Tuning a minibinder against a Vibrionales OmpA-like membrane protein

The target is an OmpA-like transmembrane domain-containing outer membrane protein from Vibrionales, with this sequence: MKMQWLARVSPLLLLSATAVGAENLYVGAKVGNVTADNFAPLVESRTAIDDSDTSYGLFVGYHIVDTLAIEGGYNYLGEYDLKDIAGGSYEASSFDVVLKASGNVTDSLALYAKGGIAIYDWKANGPGVESDDSGVTPTIAFGTEYSITSAMKVGIEYQLYQDIGGVDIDSFNVALSHSF

The starting design is a helical minibinder of 69 residues: GLEDYVDFGKKFIKRFKKKLEEEMSAEEIAEIIQKAAAFMKALGKFLIGDENVSEDDVLDAGDDFLDAL

Structure prediction before any mutation:
Amino acid sequence: MKMQWLARVSPLLLLSATAVGAENLYVGAKVGNVTADNFAPLVESRTAIDDSDTSYGLFVGYHIVDTLAIEGGYNYLGEYDLKDIAGGSYEASSFDVVLKASGNVTDSLALYAKGGIAIYDWKANGPGVESDDSGVTPTIAFGTEYSITSAMKVGIEYQLYQDIGGVDIDSFNVALSHSF
Amino acid sequence: GLEDYVDFGKKFIKRFKKKLEEEMSAEEIAEIIQKAAAFMKALGKFLIGDENVSEDDVLDAGDDFLDAL
């Protein structure tokens, strides 16, 4: 179920559907690996999480100036087994609002950093651990992007989320974006 | 303020997760992207102090985006 919708929101269809003359806008998608650690809030003693899952995200951004954009996005941050609780799981998603600062290393290659807030939602399931909540946490990311055309970029991105319900999460993604 | 954007984020996650389980037409996808882009553009202009964009304009664009979901 989680992976089927990515095929329905084809990057090519996304790119073609947004050609509406909205200057300084970009849209994109990313997929990769996400790792969770240090799940503490469900028990008196800490319950260790040291696991990974597939991550994905969809994002839209607006360039305030060439080197600075405001970006919003949805991210799936994975589902993880709780090590100390048989049959227990933890799942998280976020809506991120970040500023993205970028600088060209060459005409085609840029480095960037992102910083802002993640509005998150998490839930835990299993014997004696049924819980969920929402909150806000800071997030940062770093990455590279390569211009494959004047409108399309591909890149890699590492993103950090601290304390999503007591869990530290990081992701490593490959991203594709289209600029208008 | 910030509470309004947090409320947006919570609603967005819930609606978008549900929307991703549905089959969407190209027209629906285009509308969602257009509304998301309008919201980000309004937010960006508001943050740099554009006198023609108020916070109410940003939140209205956010509500339009949620309505497309």
């Amino acid at each position: 179920m989680k992976m089927q919708w990515l095929a329905r929101v084809s990057p090519l269809l996304l790119l073609s559907a947004t050609a509406v003359g909205a200057e300084n806008l970009y849209v994109g998608a990313k997929v990769g690996n996400v790792t969770a650690d240090n799940f503490a809030p469900l028990v008196e003693s800490r319950t260790a999480i040291d696991d990974s899952d597939t991550s994905y995200g969809l994002f839209v951004g607006y360039h305030i100036v060439d080197t600075l954009a405001i970006e919003g996005g949805y991210n799936y941050l994975g589902e993880y087994d709780l090590k100390d609780i048989a049959g227990g799981s933890y799942e998280a998603s976020s809506f991120d609002v970040v500023l993205k600062a970028s600088g060209n290393v060459t005409d085609s290659l840029a480095l960037y950093a992102k910083g802002g807030i993640a509005i998150y939602d998490w839930k835990a399931n299993g014997p004696g651990v049924e819980s969920d909540d929402s909150g806000v946490t800071p997030t940062i990311a770093f990455g590279t992007e390569y211009s494959i055309t004047s409108a399309m970029k591909v890149g890699i991105e590492y993103q950090l989320y601290q304390d999503i319900g007591g869990v530290d999460i990081d992701s490593f993604n490959v991203a594709l974006s289209h600029s208008f | 303020g910030l509470e309004d954007y947090v409320d947006f984020g919570k609603k967005f996650i819930k609606r978008f997760k549900k929307k991703l389980e549905e089959e969407m037409s190209a027209e629906e996808i285009a509308e969602i992207i257009q509304k998301a882009a309008a919201f980000m553009k309004a937010l960006g202009k508001f943050l740099i102090g554009d006198e023609n964009v108020s916070e109410d304009d940003v939140l209205d664009a956010g509500d339009d985006f949620l309505d497309a979901l």

The site is a largely nonpolar face of the target's strands. The binder's first helix lies across target Tyr74, Phe95 and their neighbours, while its second covers target Leu25, Val60, Tyr62, Ile64 and Ile70. The loop between them reaches Arg8, in a helical stretch of the target. All the structures and outcomes here are computed, and none has been measured.

Should I13K be adopted, the target is predicted to be held more weakly. Binder Ile13 nestles among target Ser93, Ser94, Phe95, Tyr120 and Asp121, and with lysine there the complex cannot be placed reliably. Burying a charge probably costs more than the nearby aspartate can repay. Isoleucine stays.

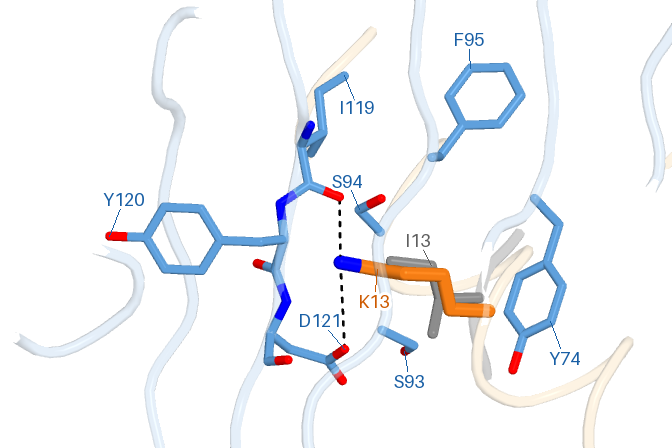
I13K beside target Ser93, Phe95, Tyr120 and Asp121, with the old side chain gray, the new one orange and the target's residues blue. Throughout, dashed lines are the polar contacts of just the one model drawn; the description keeps to bonds found in a majority of the models.

With I13L, predicted binding is greatly enhanced. Leucine keeps all of isoleucine's partners and also reaches target Tyr74, while binder Lys17 gains a salt bridge to target Asp121. The two side chains are the same size and equally nonpolar, so the advantage is presumably shape: leucine branches farther from the backbone, and it also sits more comfortably in a helix. This becomes the best design so far.

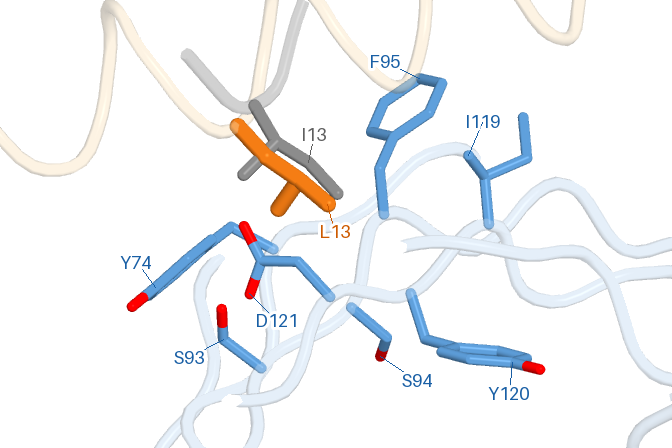
I13L among target Tyr74, Ser93, Phe95, Tyr120 and Asp121.

Carrying K17H, the design is expected to bind about as well as the best design so far. Histidine gives up the salt bridge to target Asp121, but still rests against target Tyr74 and hydrogen bonds to both it and Ser93. Binder Phe16 also loses touch with target Leu58. The new bonds seem to balance the losses, and lysine is kept.

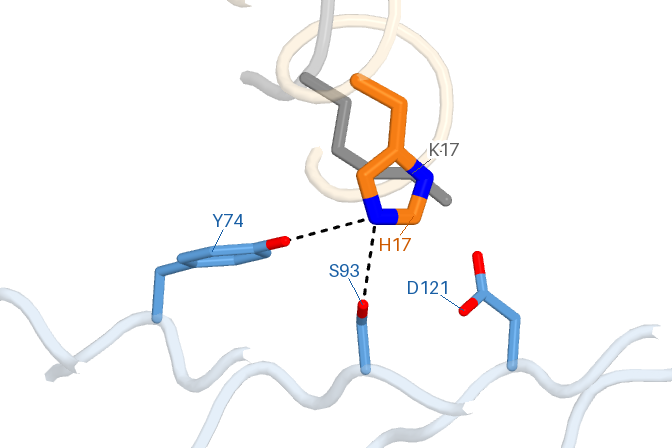
K17H with target Tyr74, Ser93 and Asp121.

For I48E, the prediction is a large loss of affinity. Binder Ile48 lies against target Ile64, and the glutamate variant has no dependable pose. A carboxylate pressed against a hydrocarbon side chain would shed water and get nothing back, which likely explains the result. The change is dropped.

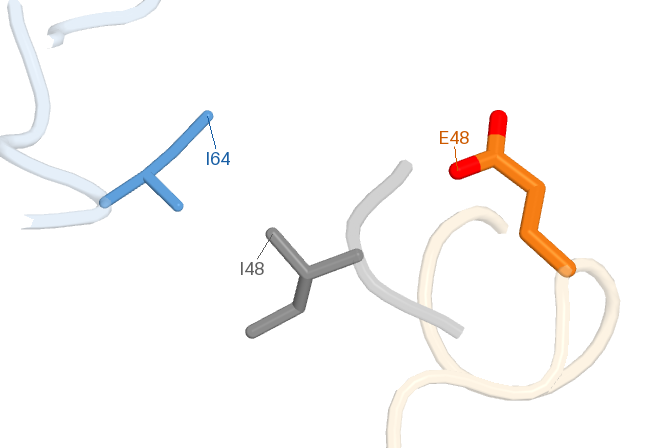
I48E near target Ile64, with the variant laid onto the earlier design's pose.

Should Y5F, F8W, A30V and L47R be adopted together, the modelled hold on the target is far weaker. Binder Phe8 had leaned on target Phe95, while Tyr5, Ala30 and Leu47 only grazed target Ile119, Ser16 and Ile70, respectively. No convincing complex emerges. A charge beside Ile70 or extra bulk against Phe95 could be responsible, but the changes cannot be separated, and none is kept.

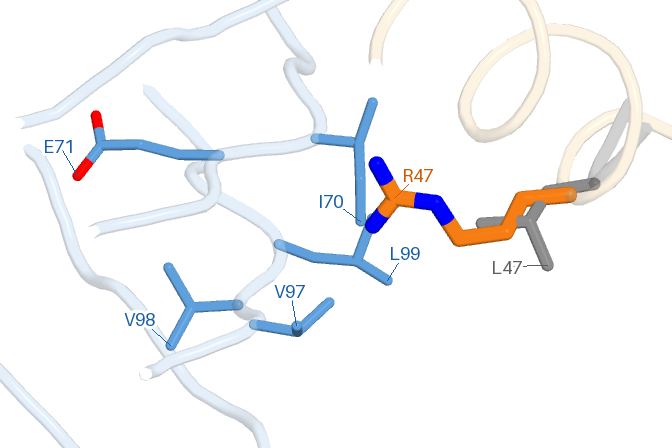
L47R near target Ile70, Val97 and Leu99, with the variant laid onto the earlier design's pose.

With F12Y, computed binding is sharply diminished. Tyrosine meets target Tyr74 and Phe95 just as phenylalanine does, so the contacts do not explain the drop. One possibility is that the added hydroxyl lands somewhere nonpolar without a hydrogen-bonding partner. Binder Phe12 remains.

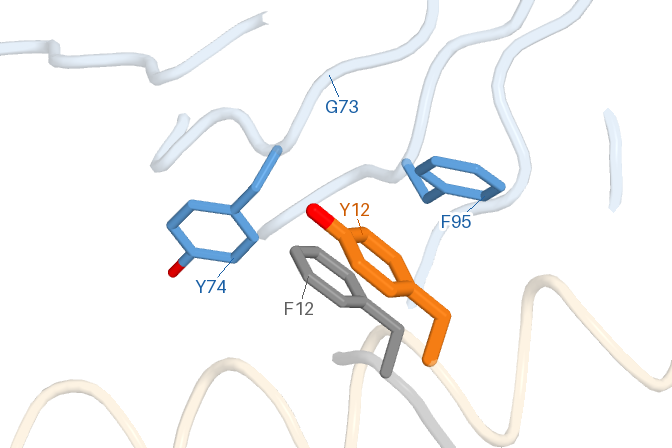
F12Y with target Gly73, Tyr74 and Phe95.

Carrying F8L, G9A, A38P and L47Y, the design is predicted to be a much weaker binder, and its placement becomes uncertain. The changes remove the binder ring that met target Phe95, add a methyl where glycine skimmed target Phe95 and Ile119, and enlarge the side chain by target Ile70. Binder Ala38 had no regular partner, but proline there could disrupt the second helix. Any of these might matter, and all are discarded.

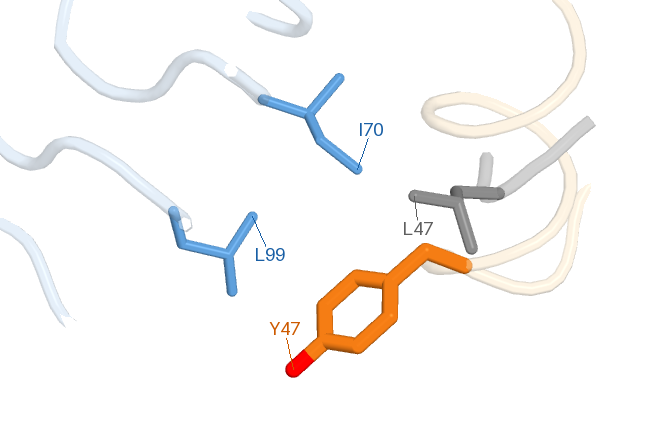
L47Y near target Ile70 and Leu99.

For F16I, E21P, M40V and G44A together, the predicted outcome is a gain of affinity. Binder Ile16 keeps target Tyr74 but lets go of Leu58, and position 21 has no lasting contact before or after. Binder Val40 stays on target Val60, trading Glu71 and Gly72 for Gly61. Binder Ala44 settles against target Tyr62 and Ile70, which glycine had only brushed. The second helix may now fit the sheet more snugly, though no single change can take the credit. All four enter the best design so far.

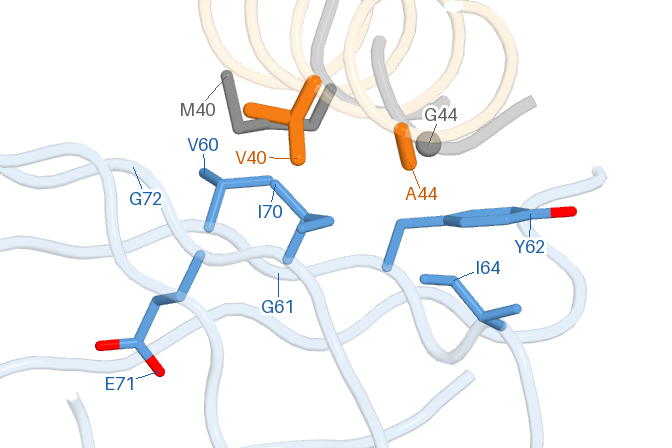
M40V and G44A against target Val60, Gly61, Tyr62 and Ile70.

Should K17H be adopted on this new background, the target is expected to be held more weakly. Histidine again forfeits the salt bridge to target Asp121, and this time it also loses target Tyr74, making only a hydrogen bond to Ser93. That suggests it matched lysine earlier because the tyrosine contacts compensated. Lysine stays.

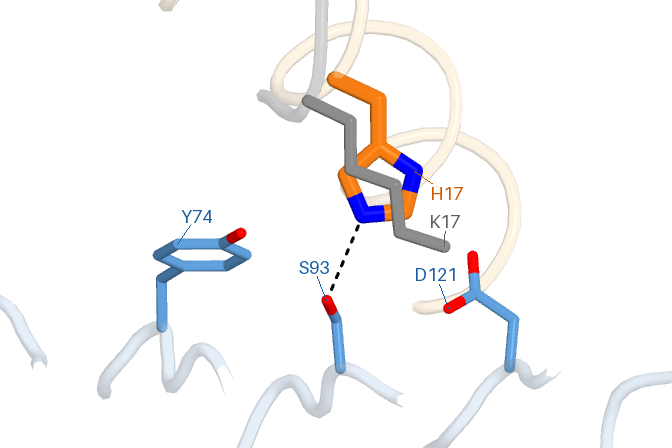
K17H beside target Tyr74, Ser93 and Asp121.

With F65L, predicted binding is essentially preserved. In this design, neither side chain at this position in the binder's third helix makes a consistent contact with the target, so a swap between nonpolar residues plausibly goes unnoticed. Phenylalanine is retained.

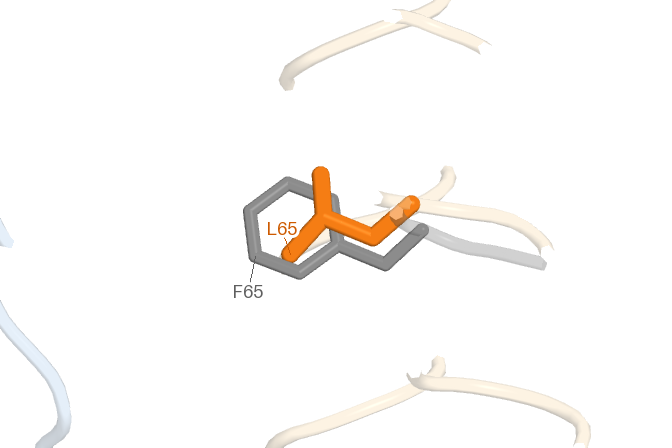
F65L, with no target residue close enough to be drawn.

Carrying L43Y, the design is modelled as a weaker binder than the best design so far. Leucine only just reaches target Ile70 and Val97, whereas tyrosine presses against both, and binder Lys17 picks up a hydrogen bond to target Ser93. The added contacts do not account for the loss, though the ring may be too bulky or its hydroxyl too polar for this spot. The change is set aside.

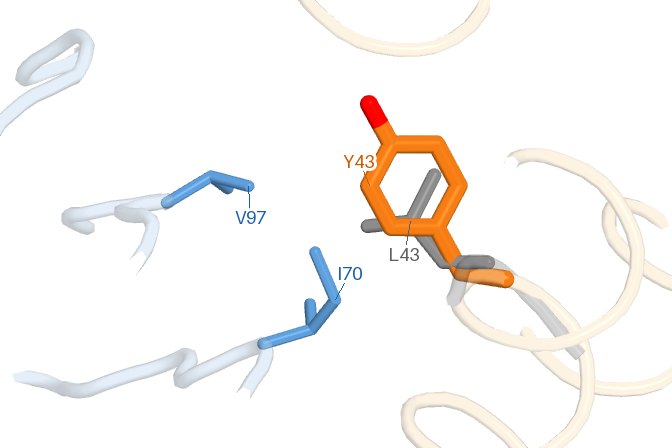
L43Y with target Ile70 and Val97.

For F8L, L13E, L20R and L47K, the computed outcome is a steep loss of affinity, with no trustworthy pose. Binder Phe8 had rested on target Phe95, Leu20 on target Tyr74, and Leu47 on target Ile70. Binder Leu13 had filled the pocket bordered by target Asp121, which would tend to repel a glutamate. Putting charges in place of these leucines is a likely cause, although the individual effects are unknown. Nothing is carried forward.

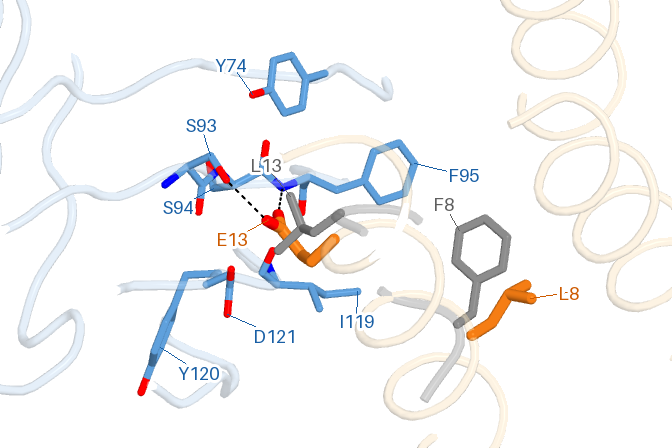
L13E and F8L near target Tyr74, Phe95, Tyr120 and Asp121.

Should G9Y be adopted, the predicted hold on the target is far weaker. Binder Gly9 passes close to target Phe95 and Ile119, hardly touching them, and the tyrosine variant finds no reliable position. Glycine probably lets the first helix approach the sheet, leaving no room for a large ring. It stays.

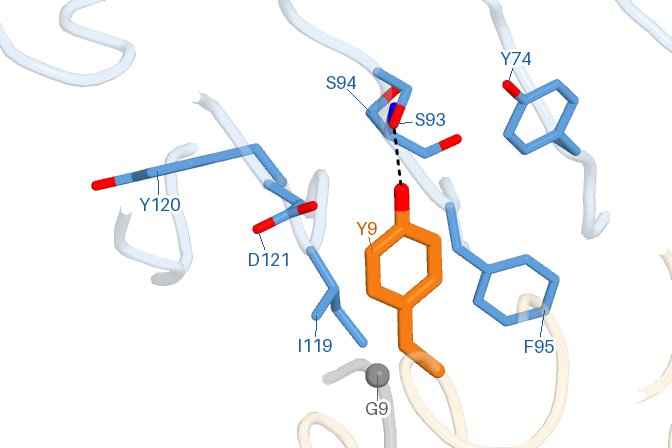
G9Y near target Phe95 and Ile119.

With K17A, modelled binding is greatly diminished. Alanine reaches neither target Tyr74 nor Asp121, and offers nothing in their place. Taken with the histidine variants, this suggests that position 17 needs enough length and polarity to engage the target. Lysine is kept again.

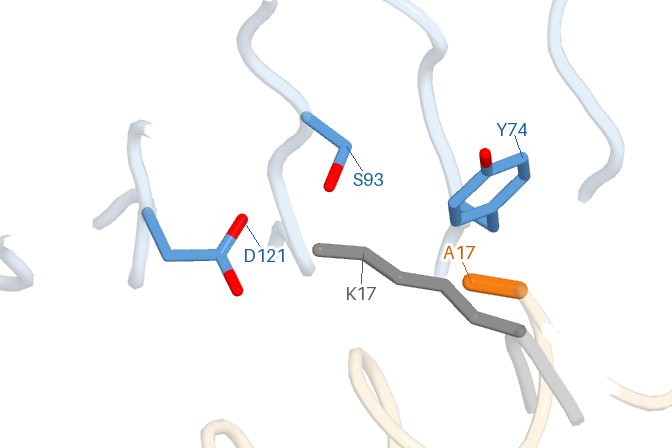
K17A with target Tyr74, Ser93 and Asp121.

Carrying F8I, F12M, V40I and K41R, the design is predicted to bind much like the best design so far. Binder Ile8 loses target Phe95, and Met12 keeps Phe95 but loses Tyr74. Binder Ile40 extends from target Val60 and Gly61 to Ile70 and Gly72, while Arg41 lies on target Tyr62 as lysine did. Elsewhere, binder Lys10, Ile16 and Lys17 gain contacts with target Ile119, Phe95 and Ser93, respectively. Gains and losses may cancel, and the set is not adopted.

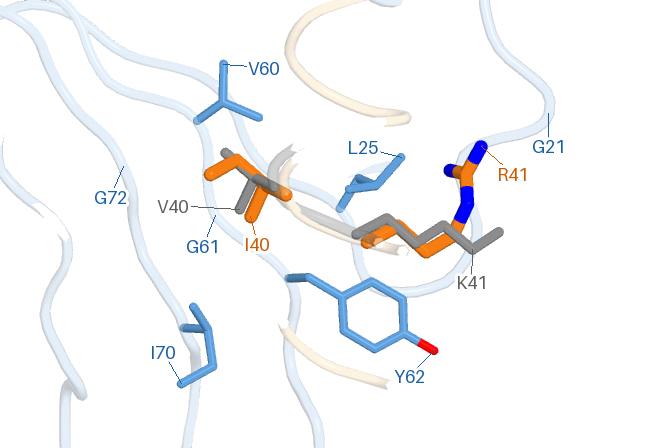
V40I and K41R against target Val60, Gly61, Tyr62, Ile70 and Gly72.

For L13K, Q34L, A38Q and F46K, the prediction is a large loss of affinity, and the complex is poorly defined. Of the original residues, only binder Leu13 engages the target steadily, in the pocket by Tyr74, Phe95 and Tyr120. Lysine there was already unfavorable on its own, making it the leading suspect, though the other changes could disturb the binder's fold. All are dropped.

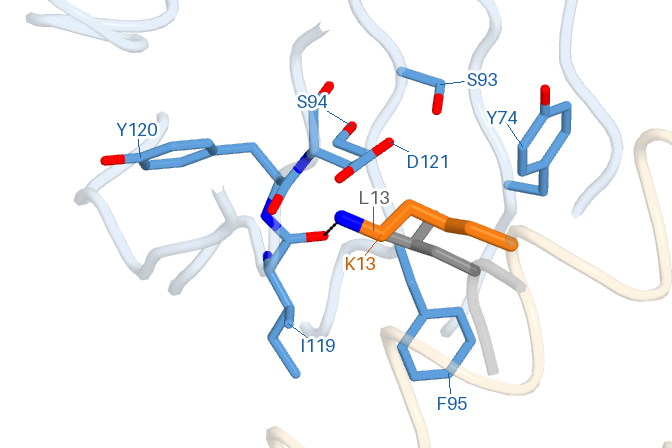
L13K among target Tyr74, Phe95, Tyr120 and Asp121.

Should L20H be adopted, the target is predicted to be held more tightly. Leucine had rested on target Tyr74, whereas histidine has no persistent partner, so the benefit appears indirect. Binder Ile16 and Lys19 now lie against target Trp5, and Ile16 also makes a hydrogen bond to it involving the backbone. Meanwhile binder Leu13 loses target Phe95, and Lys17 loses target Tyr74. A rearrangement that brings in the target's N-terminal helix may outweigh those losses. The change is kept.

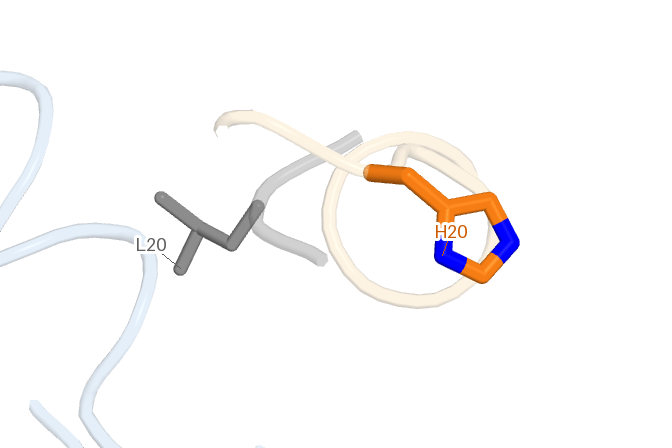
L20H, with the old binder laid onto the new pose and no target residue close enough to be drawn.

With K10N, K19W, V40M and K45P, computed binding is severely diminished, and no clear pose survives. Binder Lys10 had touched target Ser134, Lys19 target Trp5, and Val40 target Val60, Gly61 and Ile70; Lys45 only skimmed target Tyr62. Methionine was accommodated at position 40 in earlier designs, and proline could distort the second helix, but the cause cannot be isolated. None is adopted.

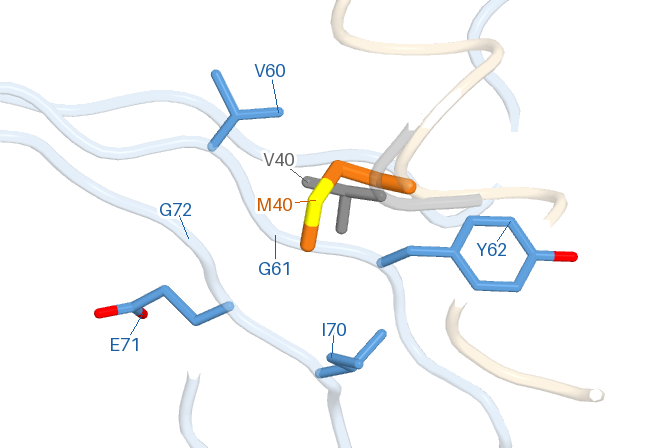
V40M near target Val60, Gly61, Tyr62 and Ile70.

The best design overall carries I13L, F16I, L20H, E21P, M40V and G44A. Its interface is modelled with confidence, and it is predicted to bind far better than the starting design: GLEDYVDFGKKFLKRIKKKHPEEMSAEEIAEIIQKAAAFVKALAKFLIGDENVSEDDVLDAGDDFLDAL

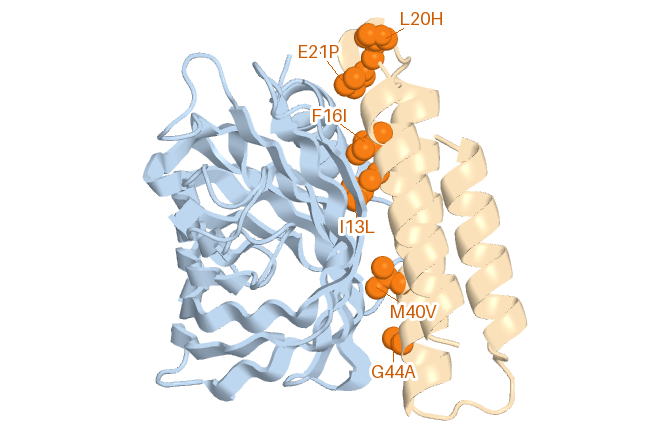
The whole final complex, with the target pale blue, the binder pale orange and the side chains that differ from the start shown as orange spheres.

On the binder's first helix, the predictions favor leucine at position 13, in the pocket formed by target Tyr74, Ser93, Ser94, Tyr120 and Asp121. They favor glycine at 9, phenylalanine over tyrosine at 12, and lysine at 17 to pair with target Asp121. Binder Phe8 and Phe12 cover target Phe95, although smaller nonpolar residues were tolerated there in one combination.

On the second helix, the predictions favor a compact nonpolar surface over target Val60, Tyr62, Ile64 and Ile70, supplied by binder Val40, Leu43, Ala44, Leu47 and Ile48, with Lys41 lying along the tyrosine. The evidence for positions 40, 44 and 47 comes only from combined changes. Histidine is favored over leucine at 20, and in that design binder Ile16, Lys19, Pro21, Ala26, Ile29, Ile32 and Ile33 meet the target's N-terminal helix around Trp5, Arg8, Val9 and Leu12.

The predictions argue against lysine at binder position 13, glutamate at 48, alanine at 17, and tyrosine at 9, 12 or 43. Charges at 47 and prolines within the second helix are also suspect, though neither was tested alone. Overall, the models favor closely fitted nonpolar side chains against this target, with charge placed where it has a partner.